Fitting a nanobody to an ABM domain-containing protein

An arginine projects from a helix of our target, an ABM domain-containing protein, offering a binder both a positive charge to pair with and a long stem to lean against. Here we follow a nanobody as mutations reshape its contacts around that residue. All structures and binding effects are computed estimates, which only experiments could confirm.

Target sequence: MSIVKINVLTVPAEQREVLEKRFAARAGTVDSSDGFEWFELLRPVEGTDQYLVYTRWRDEESFQAWMEGPMKAAHQHGGEGGERPKPAASGSTLWSFEVVQQAAPKNA

Starting nanobody: QLQLVESGGGLVQAGGSLRLSCTASGSGYDMGWFRQGPGKEREFVAVILWKTGITYYVDSVKGRFTISRDNAKNTLYLQMNSLKSEDTAVYYCAAFPSLWTPKVYWGKGTRVTVSS

Numbering runs sequentially along each chain, without an antibody scheme. Each design mutates the parent sequence, meaning the best nanobody so far.

The arginine is target R22. Initially, binder D30 forms salt bridges with it and target R26, while binder F96 and L99 rest against it. Binder W100 sits among target F23, V53, W66 and M71.

The first design, Y56F + S98P, is predicted to be advantageous. Binder position 56 sheds its hydroxyl but stays against target K21. Proline keeps contact with target H75 while giving up serine's hydrogen bond to it. Binder P97 gains a backbone hydrogen bond to target R22, and binder S27 loses one to target G78. Proline may help by stiffening the loop, though neither mutation is tested alone. Both carry forward.

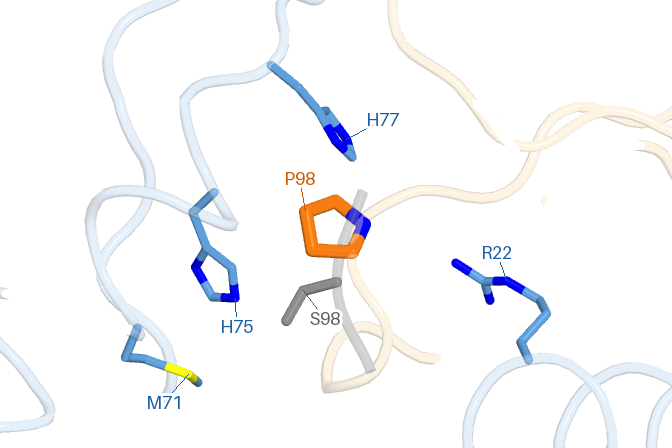
S98P near target R22, M71, H75 and H77, with the old side chain gray, the new one orange and target residues blue. Throughout, dashed lines are the polar contacts of just the one model drawn; the discussion ignores those that don't recur across predictions.

W50D + L99G + P102D is expected to give a stronger binder. Binder position 102 moves from target S92 to L9 and T10, hydrogen bonding to the T10 backbone as proline's side chain cannot. W50D gives up contact with target H77, and L99G removes most of leucine's packing. The nanobody shifts, bringing its L49 against target R22 and its W100 against target F23 and R26, perhaps because glycine makes room. All three mutations join the parent sequence.

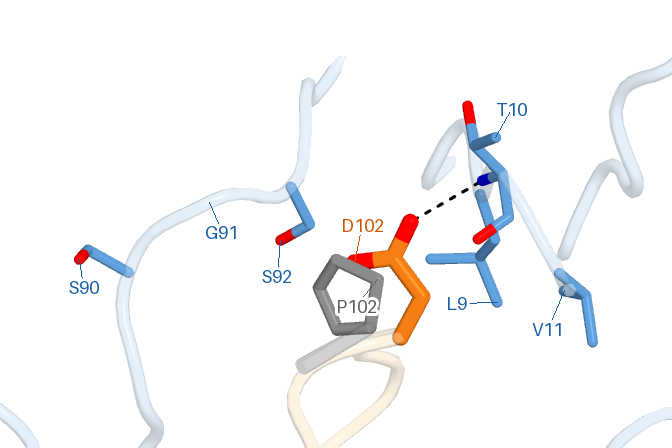
P102D beside target L9, T10 and S92.

Reversing the first pair with F56Y + P98S is predicted to be damaging. Either ring meets target K21, and binder position 98 makes only glancing contacts before and after. Binder G99 even gains a backbone hydrogen bond to target R26, so the contacts do not explain the decline.

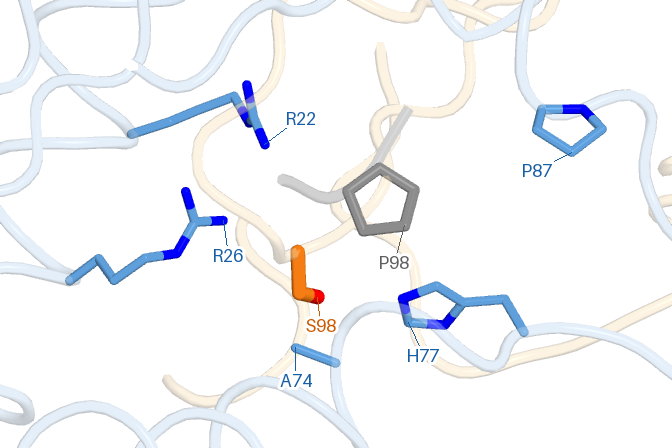
P98S with target R26, A74 and P87.

D30P + W100F + D102R is expected to make a much weaker binder, with no reliable placement on the target. It removes the charge paired with target R22, shrinks the ring against target F23 and W66, and reverses the charge beside target T10. Any of these could contribute.

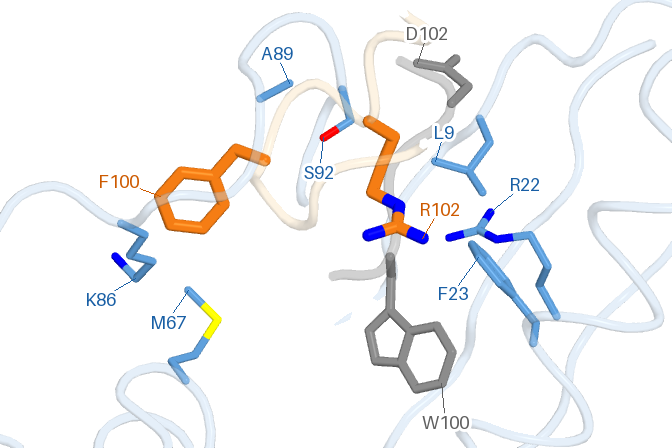
W100F + D102R overlaid on the parent's pose, near target L9, R22 and F23.

For F56H + T101N, the prediction is a weaker binder. Histidine still meets target K21, and asparagine, like threonine, only brushes target L9, L19 and F23. The nanobody shifts, however, and its W100 loses packing against target N7, which may account for some of the cost.

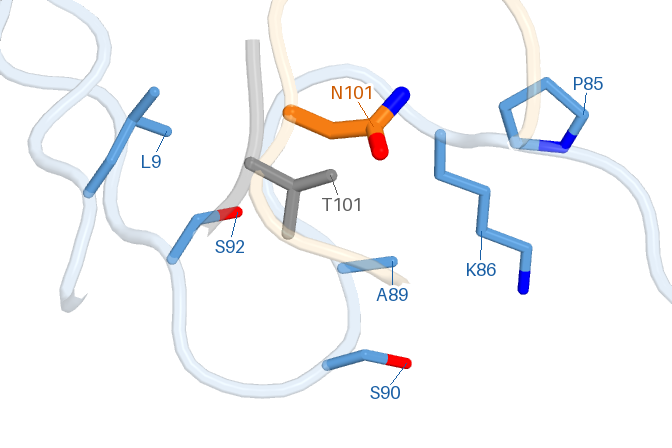
T101N near target L9, S90 and S92.

D30Q + W100I is predicted to be severely damaging, leaving the binding geometry uncertain. Glutamine cannot reproduce the salt bridge to target R22, and isoleucine lacks the broad aromatic face that lay among target F23, F39 and W66. Both are plausible causes.

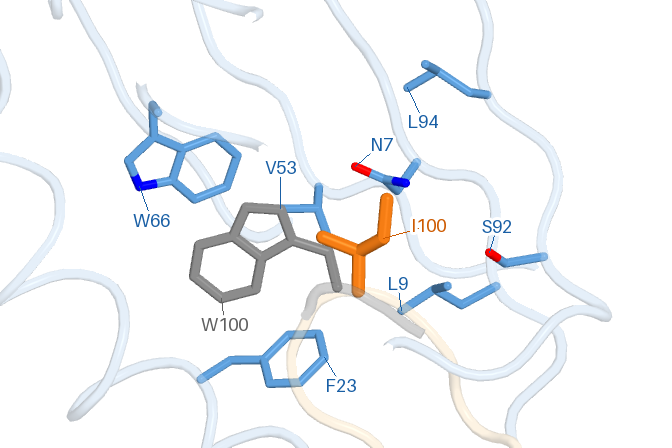
W100I overlaid on the parent's pose, among target N7, F23, V53 and W66.

With F56Y + D102T + V104D, we expect a far weaker binder, and no convincing complex emerges. Threonine replaces the aspartate bonded to target T10, a charge replaces the valine grazing target Q15, and the hydroxyl returns beside target K21. Their effects cannot be separated.

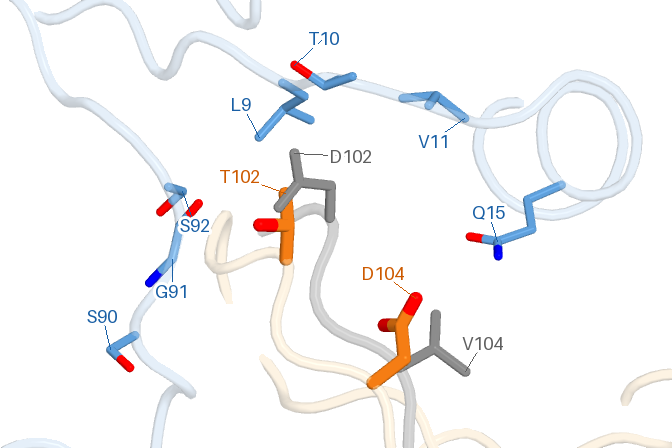
D102T + V104D overlaid on the parent's pose, near target L9, T10 and Q15.

F96V + P97S + Y105T is predicted to be highly damaging, with no dependable pose. In the parent sequence, F96 covers target V18 and R22, whereas binder P97 and Y105 make little contact. Losing the phenyl ring is therefore a reasonable suspect, although removing proline could also loosen the loop.

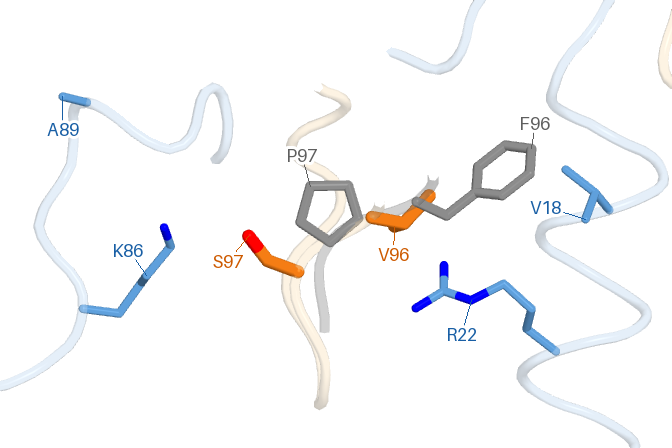
F96V + P97S with target V18 and R22.

The pair F96D + P98F is expected to bind much more weakly, and its placement is unresolved. Aspartate is probably a poor partner for the hydrophobic target V18, even with target R22 nearby. P98F also trades a backbone constraint for considerable bulk.

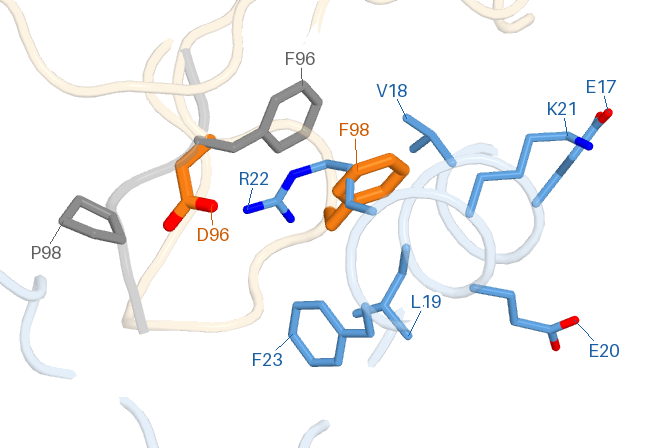
F96D + P98F overlaid on the parent's pose, along target V18, K21 and R22.

L49W + D102L is predicted to be strongly damaging. There is no trustworthy complex to inspect, but tryptophan may crowd target R22, and leucine's side chain cannot accept the hydrogen bond from the backbone of target T10.

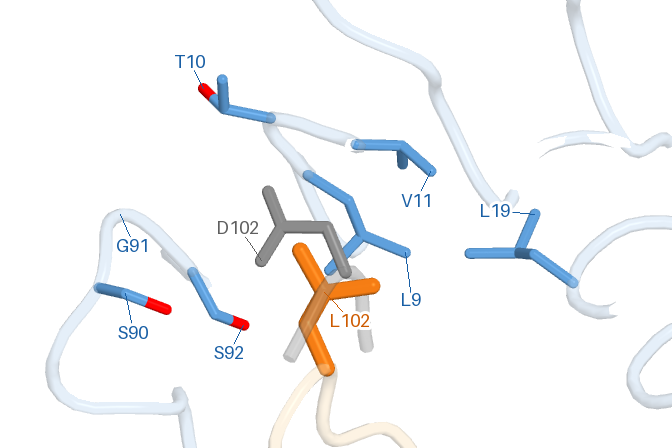
D102L beside target L9, T10 and V11.

From D30Q + F56W, a much weaker binder is expected, again without a settled pose. The design neutralizes the partner of target R22 and enlarges the ring against target K21. Every replacement of binder D30 so far accompanies a large decline, suggesting that its charge matters.

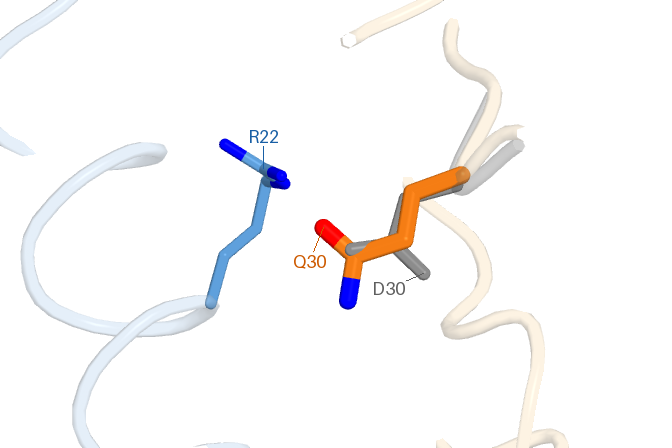
D30Q overlaid on the parent's pose, beside target R22.

K51G + W100F is predicted to be advantageous. Phenylalanine keeps tryptophan's packing with target N7, F23, F39, V53 and W66, though the backbone hydrogen bond to N7 and the packing against target R26 disappear. That arginine now forms a salt bridge with binder D30 and a hydrogen bond with the backbone of binder D50.

Binder position 51 has no lasting contact either way, but removing a positive charge and freeing the backbone may help target R26 approach. This becomes the parent sequence, and it suggests that W100F alone does not explain the earlier result for D30P + W100F + D102R.

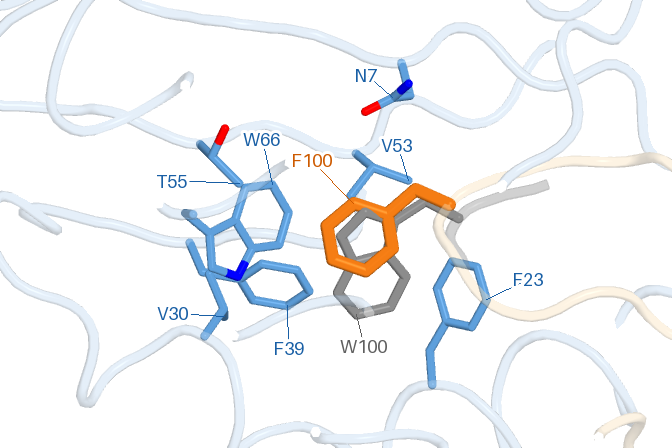
W100F among target N7, F23, F39, V53 and W66.

Restoring two starting residues with G99L + D102P is expected to yield a weaker binder. Leucine regains contact with target R22 and F23, but proline lies against target G91 and S92, without the bond to target T10. Binder L49, D50 and F100 also lose interactions with target R22, R26 and F39, respectively. The added packing apparently cannot compensate.

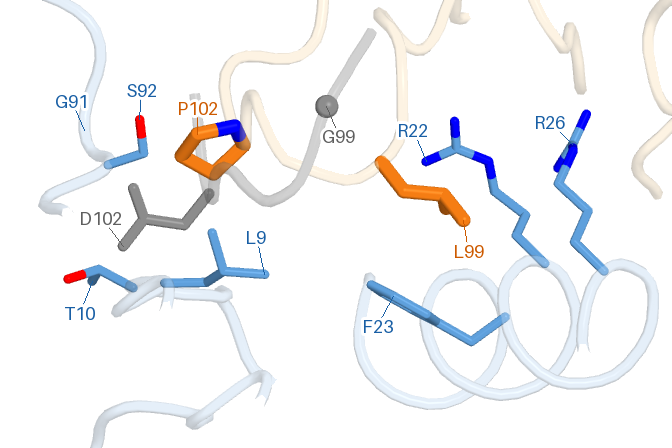
G99L + D102P with target T10, R22, F23 and S92.

S27E + F96Y + P98Y is predicted to be very damaging. Binder Y96 keeps the old packing and adds a hydrogen bond to target Q15, while binder E27 finds no stable partner. The pose changes, binder position 98 leaves target H75, and binder P97 loses its backbone bond to target R22. A new hydrogen bond need not improve the whole interface.

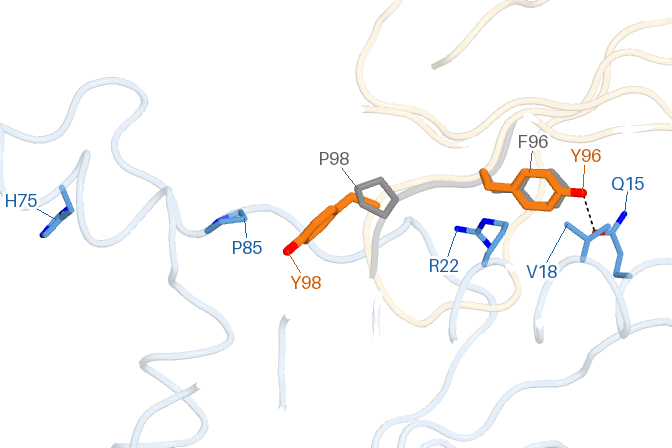
F96Y + P98Y with target Q15, V18, R22 and H75.

We expect F56L + P98A + G99E to be a far weaker binder. Leucine still reaches target K21, but the nanobody moves and the packing against target H75 is lost, with the new glutamate only skimming it. Replacing adjacent proline and glycine residues may disturb the loop's shape.

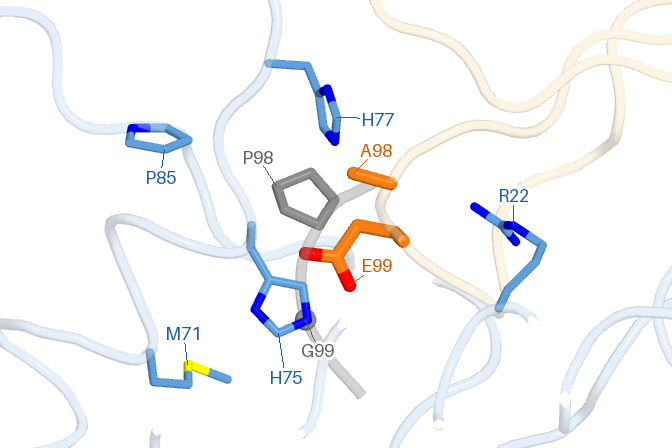
P98A + G99E near target R22, M71 and H75.

V47L + D102G is predicted to be damaging. The longer leucine makes fuller contact with target V18 and R22, but glycine loses the hydrogen bond to target T10. In the shifted complex, binder F100 trades target N7 for R26. Again, extra packing seems not to replace the aspartate.

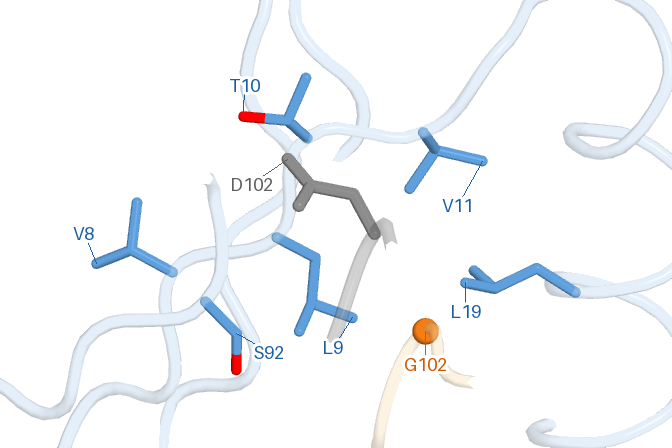
D102G near target L9, T10 and L19.

For Y29I + G51K + F96W, the predicted effect is severely damaging. Tryptophan still covers target V18 and R22, lysine just grazes target T29, and binder position 29 remains unengaged. Yet the nanobody repositions, and its D50 and P97 lose their backbone bonds to target R26 and R22, possibly because of the restored lysine or the larger ring.

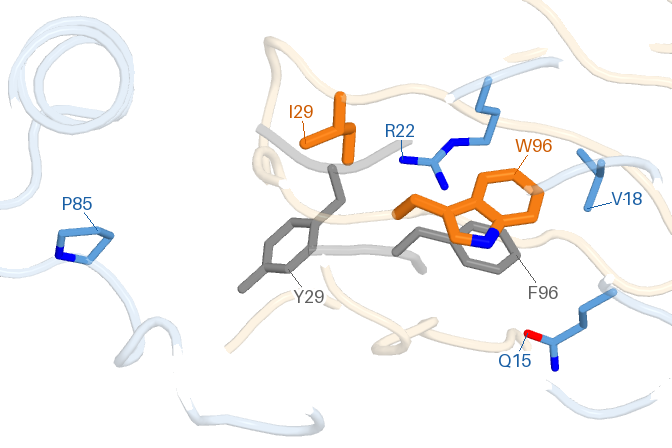
Y29I + F96W with target Q15, V18, R22 and P85.

S27A + G51Y + F96E is expected to produce a much weaker binder, with no credible pose. Binder positions 27 and 51 previously made little or no contact, so suspicion falls on the charge replacing the ring against target V18. Losing glycine's flexibility could also contribute.

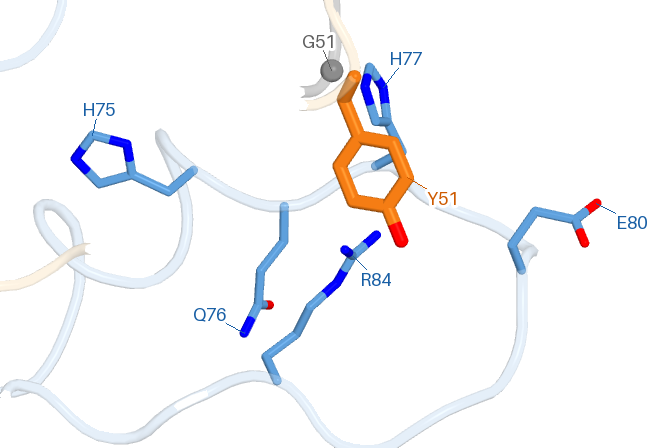
G51Y overlaid on the parent's pose, near target H75, H77 and R84.

The best design overall comes from the K51G + W100F step and carries W50D + K51G + Y56F + S98P + L99G + W100F + P102D. It is expected to be a much stronger binder than the starting nanobody, with moderate confidence in its modelled interface.

Its sequence: QLQLVESGGGLVQAGGSLRLSCTASGSGYDMGWFRQGPGKEREFVAVILDGTGITFYVDSVKGRFTISRDNAKNTLYLQMNSLKSEDTAVYYCAAFPPGFTDKVYWGKGTRVTVSS

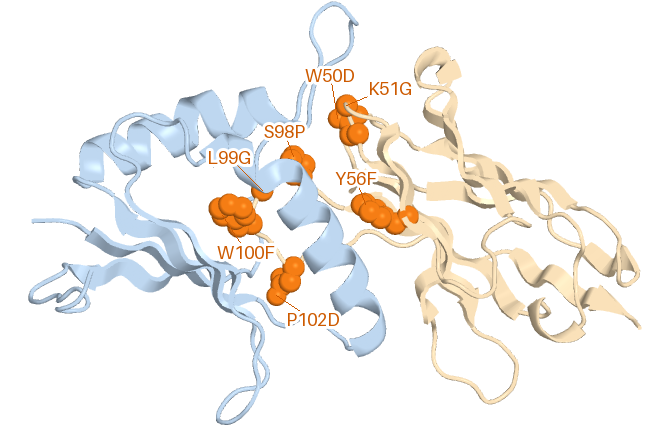
The final complex, with the target pale blue, the binder pale orange and side chains that differ from the start as orange spheres.

What does this target want? Because mutations always come in groups, individual preferences are inferences. The predictions favor an aspartate at binder position 30 to pair with target R22 and R26, and another at 102 to hydrogen bond with the backbone of target T10. They favor phenylalanines at binder positions 96, against target V18 and R22, and 100, among target F23, F39, V53 and W66. More tentatively, they favor another at 56, against target K21. Binder P98, G99 and G51 appear to supply suitable loop shapes and room around the arginines.

The same predictions argue against removing either of those aspartates, replacing the proline and glycine pair, or making binder position 96 smaller, larger or charged. Extra bulk is best avoided when it comes at the cost of the bonds to target T10, R22 and R26.